Student: The target is the gamma subunit of a bacterial 2-oxoacid:ferredoxin oxidoreductase: MLQEIMFSGFGGQGVLTIAKNLAYTAMLEGKQTCWMPTYGPEMRGGTCGCTVSVSDQPVSSPILERYSTVVALNQPSLDKYEPKVNPGGLLIWESTNIHHGPKRTDIKCVAIPAYDEANKLGNPLMMGMILLGAFIQKTDAISIEGVINGLKKTLPARRHDLIPLNEQALRRGFELAEQIK

The starting design is a 65-residue minibinder: SKEKIKKDMKIFLKYMEYFKRLIKKYEYKVYKDPDNDAYKTLLQGAKWNYDQKKKSYNKAKKMLQ

Backbone model:
Amino acid sequence: MLQEIMFSGFGGQGVLTIAKNLAYTAMLEGKQTCWMPTYGPEMRGGTCGCTVSVSDQPVSSPILERYSTVVALNQPSLDKYEPKVNPGGLLIWESTNIHHGPKRTDIKCVAIPAYDEANKLGNPLMMGMILLGAFIQKTDAISIEGVINGLKKTLPARRHDLIPLNEQALRRGFELAEQIK
Amino acid sequence: SKEKIKKDMKIFLKYMEYFKRLIKKYEYKVYKDPDNDAYKTLLQGAKWNYDQKKKSYNKAKKMLQ
Repeated sequence: MLQEIMFSGFGGQGVLTIAKNLAYTAMLEGKQTCWMPTYGPEMRGGTCGCTVSVSDQPVSSPILERYSTVVALNQPSLDKYEPKVNPGGLLIWESTNIHHGPKRTDIKCVAIPAYDEANKLGNPLMMGMILLGAFIQKTDAISIEGVINGLKKTLPARRHDLIPLNEQALRRGFELAEQIK
Repeated sequence: SKEKIKKDMKIFLKYMEYFKRLIKKYEYKVYKDPDNDAYKTLLQGAKWNYDQKKKSYNKAKKMLQ
């Protein structure tokens, strides 16, 4: 298994947190992984990005220019990274606030209204976990149980009361993706 | 196989060399601009990636012995 993922959106949308949770969980599940945040001129237009690689085998380079999966949280990210999805790859996009969907027909496009779903859960900060749940459903790169175990290890004890909501968000995103063929 | 383990170790060393350079780069940038959270995040990432490849390298080295 090899996943080379770009997460991209605006700063403050939790892009780095989603990517870090994925990489940390992959490490706990014994996978080879890299976590590479991106800032600076190549992210012009106010976008923030992070790449994650997850593999059963060592990957020859940490630097990625094309992706097996893109998760786009805003319109500029979708426009920039749709062309960079490998043929037959996966594009997950946040459909509440993105008004012009992807145009490619050679990849799997998965529209997840993650912002609206997070608001229904009572916490818009859950958007990232919903998108991660959808990613897990489509790729099986890591497990939901692995993410929950990772949160128990990374969150301070006083914040462990947030874990049930994070699990609910992950499972909701998984469910939404499952409905899309 | 011993040949695959040796190939993997070379890959891990290349990663470690790359991230070691990034650590030095971002340590300098954090030193010059200590309130810049972006440089702190980049440094954290480089350190984490270096540590993971070092662990993988050491595991592979033990498998050859």

How does it sit on the target?

Tutor: All the structures and outcomes here are computed, and none is measured in an assay. On the binder's first helix, Asp8, Ile11 and Phe12 gather around target Pro58, while Tyr15, Tyr18 and Phe19 cover a patch including target Cys34, Met36 and Pro62. On the second helix, Trp48 lies against target Ala23, Met27, Thr33 and Trp35, and Asn49 hydrogen-bonds to the backbone of target Trp35.

Student: What does Ala38→Glu do in the binder's second helix?

Tutor: It is predicted to be neutral, so the starting design remains the parent sequence, on which the next variant is built. Either side chain rests against Tyr39 in a target loop.

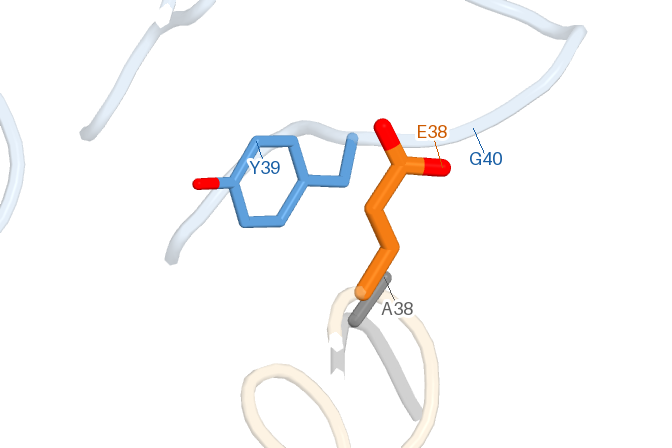
Ala38→Glu beside target Tyr39 and Gly40, with the old side chain gray, the new one orange and target residues blue. Dashes in these pictures mark polar contacts in a single prediction; a bond that most other predictions lack is treated as absent in the text.

Student: And Tyr18→Ile with Leu22→Ile, in the first helix?

Tutor: That variant scores far below the parent sequence. Tyr18 covers target Met36, Pro62 and Ile63, while Leu22 only grazes Met36; after the replacements, the binder cannot be placed reliably. Losing the broad aromatic ring is a plausible cause, but neither change is tested alone.

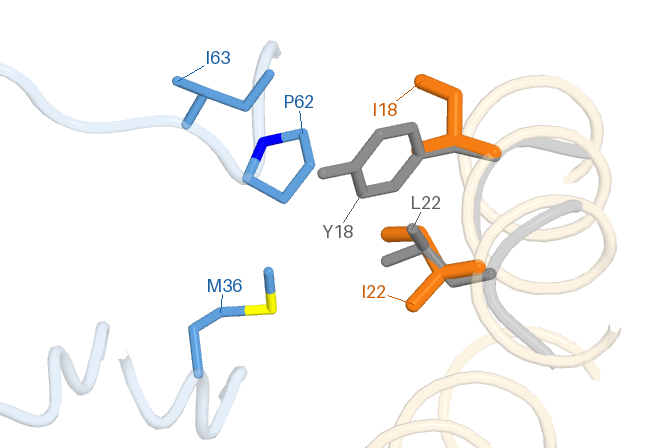
Tyr18→Ile and Leu22→Ile laid onto the parent sequence's pose, near target Met36, Pro62 and Ile63.

Student: What about Thr41→Asn in the second helix?

Tutor: The predicted effect is positive, and the replacement is kept. Threonine only brushes target Leu16, Trp35 and Pro37. Asparagine settles against Leu16 and hydrogen-bonds to target Tyr39, probably because its amide reaches farther.

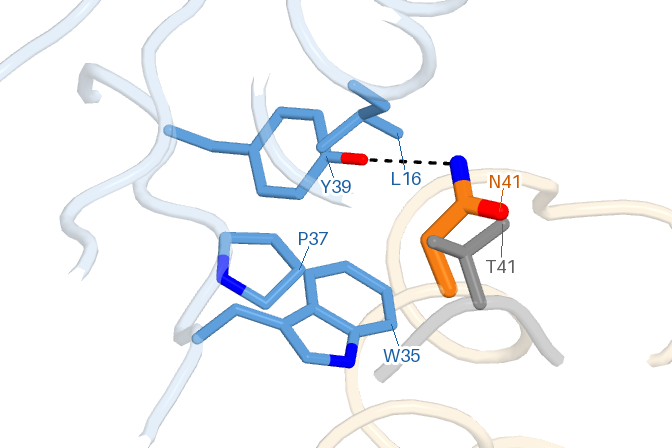
Thr41→Asn with target Leu16, Trp35, Pro37 and Tyr39.

Student: How does Gln52→Asn fare, farther along that helix?

Tutor: It scores above the parent sequence and is carried forward. Glutamine makes scant contact with target Met27, whereas asparagine lies against it and hydrogen-bonds to the backbone of target Thr33. The shorter amide seems to fit beside this strand, even though binder Ser56 loses its hydrogen bond to target Gln32.

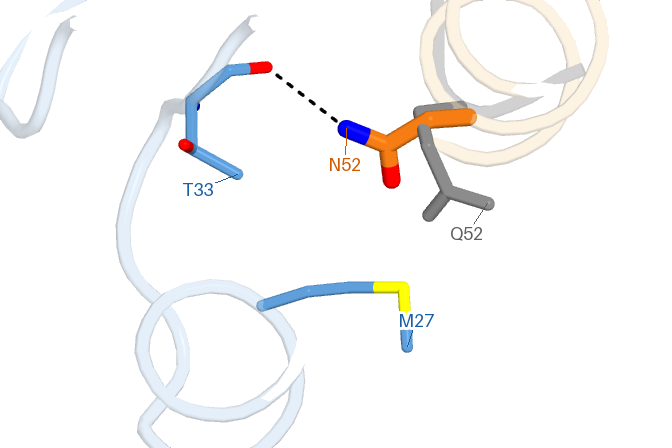
Gln52→Asn with target Met27 and Thr33.

Student: And Gln44→Glu, in the same helix?

Tutor: This is predicted to be beneficial and joins the parent sequence. Contact with target Trp35 persists, while a hydrogen bond to Lys20, on a target helix, becomes a salt bridge. Adding a complementary charge with little change in shape likely explains the gain.

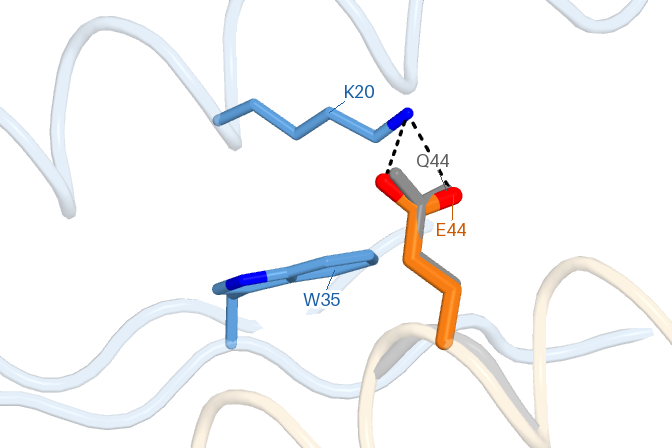
Gln44→Glu with target Lys20 and Trp35.

Student: What happens with Lys53→His?

Tutor: It scores about level with the parent sequence, so lysine stays. Histidine gives up the hydrogen bond to target Gln32 and only skims target Thr33 and Cys34, while binder Tyr15 loses contact with Cys34. Those interactions appear dispensable here.

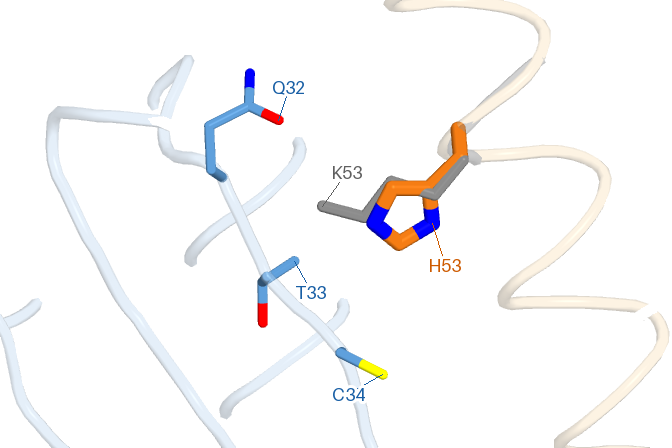
Lys53→His with target Gln32, Thr33 and Cys34.

Student: What about Lys14→Arg and Lys47→Gln, one on each helix?

Tutor: Together their predicted effect is positive, and both are kept. Neither lysine has a steady target contact, nor does Gln47, and Arg14 merely brushes target Ser60. The contacts do not explain the gain, and neither replacement can be credited alone.

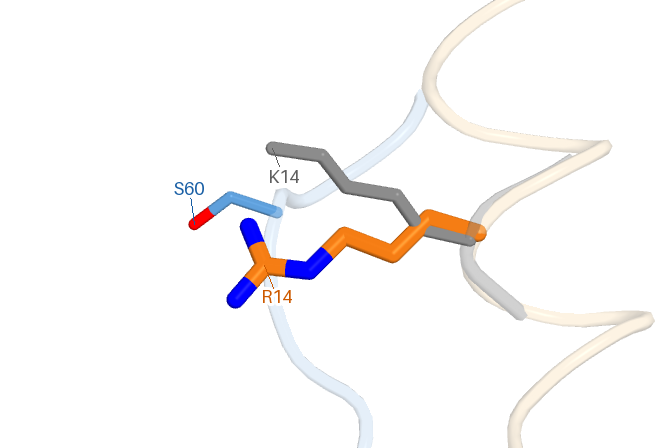
Lys14→Arg near target Ser60.

Student: And Ala38→Pro with Leu42→Tyr, in the second helix?

Tutor: The pair is predicted to be deleterious and is dropped. Proline keeps alanine's contact with target Tyr39. Tyrosine keeps leucine's contacts with target Pro37 and Tyr39 and adds a hydrogen bond to the latter's backbone. Proline's rigidity or tyrosine's bulk might carry a cost, but the contacts show no clear cause.

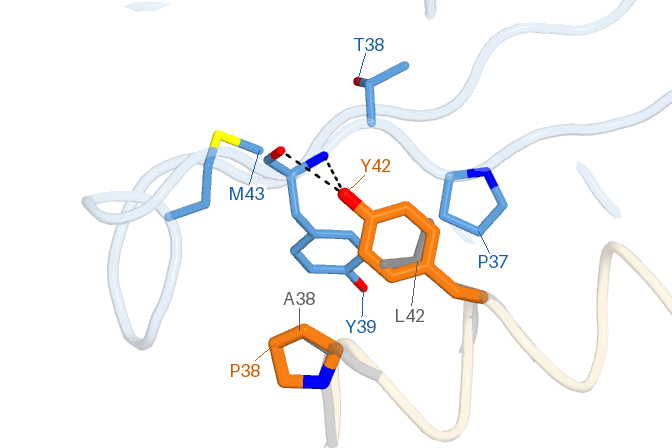
Leu42→Tyr and Ala38→Pro with target Pro37, Thr38, Tyr39 and Met43.

Student: What does Tyr15→Asn do in the first helix?

Tutor: The prediction is neutral, and tyrosine stays. It contacts target Cys34, Val59, Ser61 and Pro62, with hydrogen bonds to the Val59 and Ser61 backbones; asparagine retains only the Val59 bond. Binder Phe19 also loses target Cys34. However, binder Arg14 gains a bond to the target's Ser60 backbone, and binder Lys53 switches from target Gln32 to the Thr33 backbone, which may compensate.

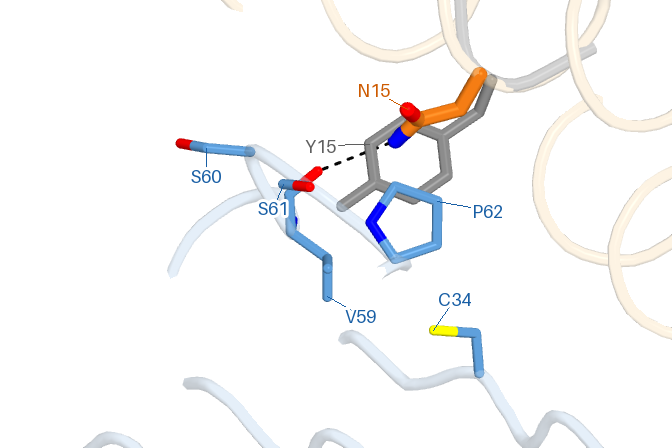
Tyr15→Asn with target Cys34, Val59, Ser60, Ser61 and Pro62.

Student: How about Asn49→Arg in the second helix?

Tutor: The predicted effect is strongly negative, so asparagine remains. It sits against target Cys34 and bonds to the target's Trp35 backbone, whereas the arginine variant has no dependable binding arrangement. A long, charged side chain probably cannot fit where the compact amide meets this strand.

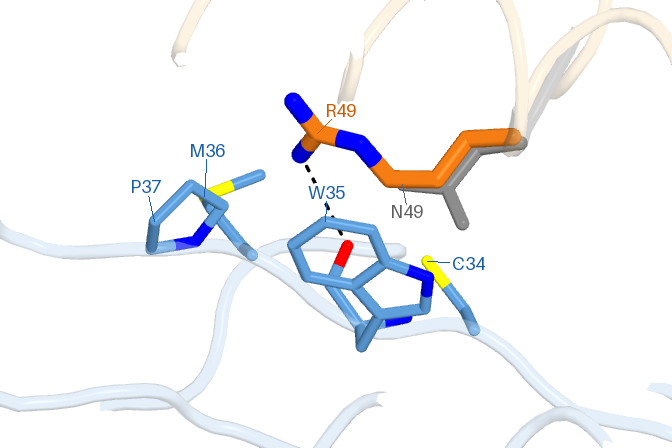
Asn49→Arg with target Cys34, Trp35, Met36 and Pro37.

Student: And Ser56→Thr?

Tutor: It is predicted to be neutral and is not adopted. Serine now only grazes target Gln32, and threonine's extra methyl group does not change that.

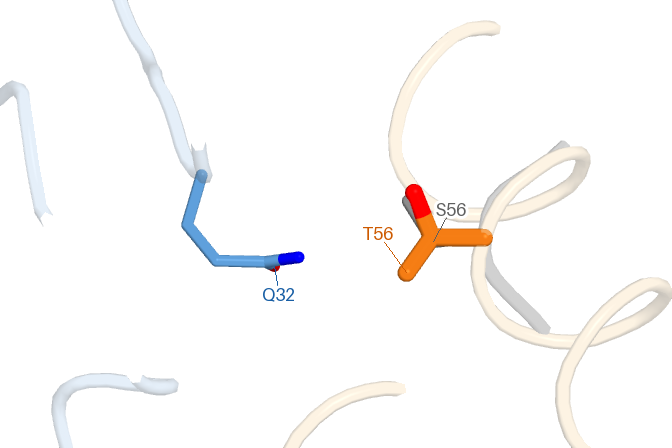
Ser56→Thr near target Gln32.

Student: What about Asp37→Tyr, early in the second helix?

Tutor: This variant scores about the same as the parent sequence, which is unchanged. Both residues hardly reach target Tyr39, so the ring apparently finds little to engage.

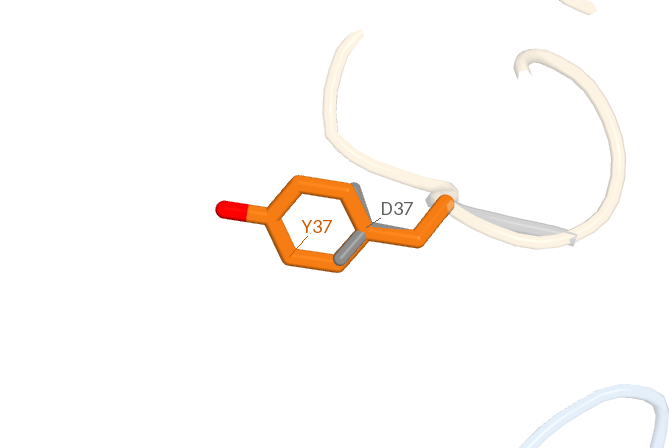
Asp37→Tyr, with no target residue close enough to be drawn.

Student: How does Leu42→Tyr fare alongside Lys53→Gln?

Tutor: It scores below the parent sequence, and neither replacement is kept. Tyr42 again adds a bond to the backbone of target Tyr39, while Gln53 loses the bond to target Gln32 and just brushes target Thr33. Since histidine at 53 loses that bond without penalty, and both Tyr42 variants fall behind, suspicion rests on tyrosine, though it is never tested alone.

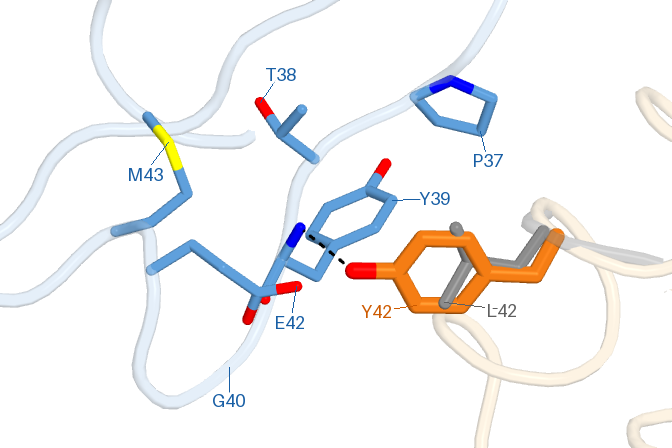
Leu42→Tyr with target Pro37, Thr38, Tyr39, Gly40, Glu42 and Met43.

Student: What does Trp48→Tyr do?

Tutor: It is predicted to be strongly deleterious, so tryptophan stays. In the parent sequence, its ring system spans Ala23, Tyr24 and Met27 on a target helix and Thr33 and Trp35 on a target strand. Tyrosine holds only Trp35. The smaller ring seems unable to bridge these surfaces, and a new hydrogen bond from binder Asn52 to target Thr33 does not make up for it.

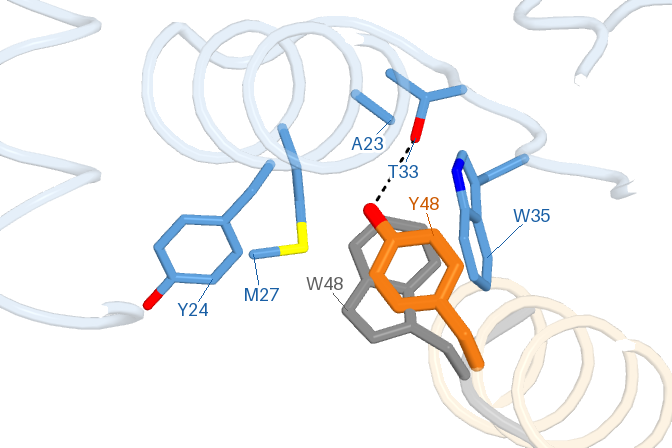
Trp48→Tyr with target Ala23, Tyr24, Met27, Thr33 and Trp35.

Student: And Leu22→Gln in the first helix?

Tutor: The predicted effect is negligible, and leucine is retained. Its faint contact with target Met36 disappears without evident cost. This points toward position 18 as the trouble in the earlier isoleucine pair, although glutamine and isoleucine need not behave alike.

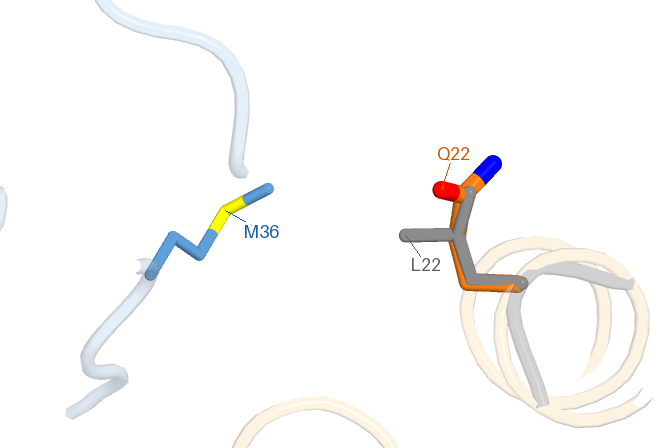
Leu22→Gln near target Met36.

Student: What about Gly45→Asp in the second helix?

Tutor: That scores far below the parent sequence and is discarded. Glycine scarcely meets target Trp35; aspartate presses against it and forms a salt bridge with target Lys20. Binder Arg14 and Tyr39 also gain contacts, with target Ser60 and Pro41. Yet binder Tyr15, Ala38 and Asn41 lose their packing against target Cys34, Tyr39 and Leu16, respectively. Making room for the side chain may shift the whole binder.

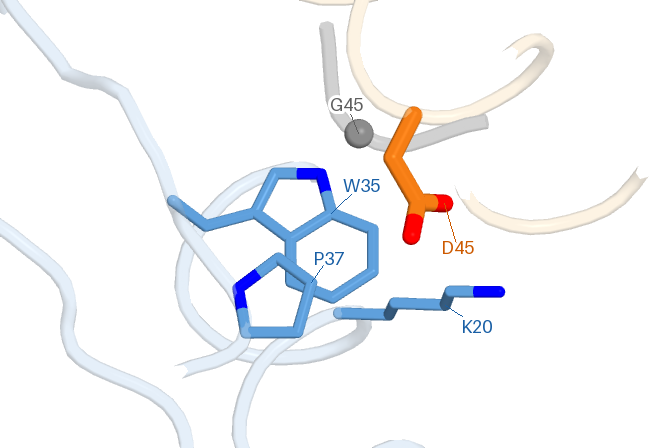
Gly45→Asp with target Lys20, Trp35 and Pro37.

Student: Which design is best overall?

Tutor: The one carrying Lys14→Arg, Thr41→Asn, Gln44→Glu, Lys47→Gln and Gln52→Asn. It scores far above the start, and its interface is predicted with confidence: SKEKIKKDMKIFLRYMEYFKRLIKKYEYKVYKDPDNDAYKNLLEGAQWNYDNKKKSYNKAKKMLQ

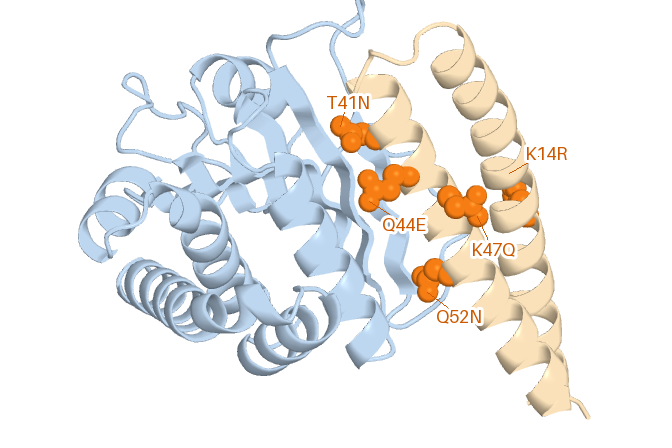
The final complex, with the target pale blue, the binder pale orange and side chains that differ from the start as orange spheres.

Student: So what does this target want from a binder?

Tutor: The predictions favor a second helix fitted closely against the target strand around Trp35. That means a broad tryptophan at binder position 48, compact amides at 49 and 52 to bond with the strand's backbone, asparagine at 41 to reach target Leu16 and Tyr39, and glutamate at 44 opposite target Lys20. On the first helix, they favor aromatic cover over target Met36 and Pro62, probably including Tyr18, although position 15 tolerates asparagine. Binder Arg14 and Gln47 are favored as a pair, for unclear reasons.

The predictions argue against aspartate in place of Gly45, tyrosine at 48, arginine at 49 and probably tyrosine at 42. An added hydrogen bond or salt bridge appears to help only when the side chain also fits the space.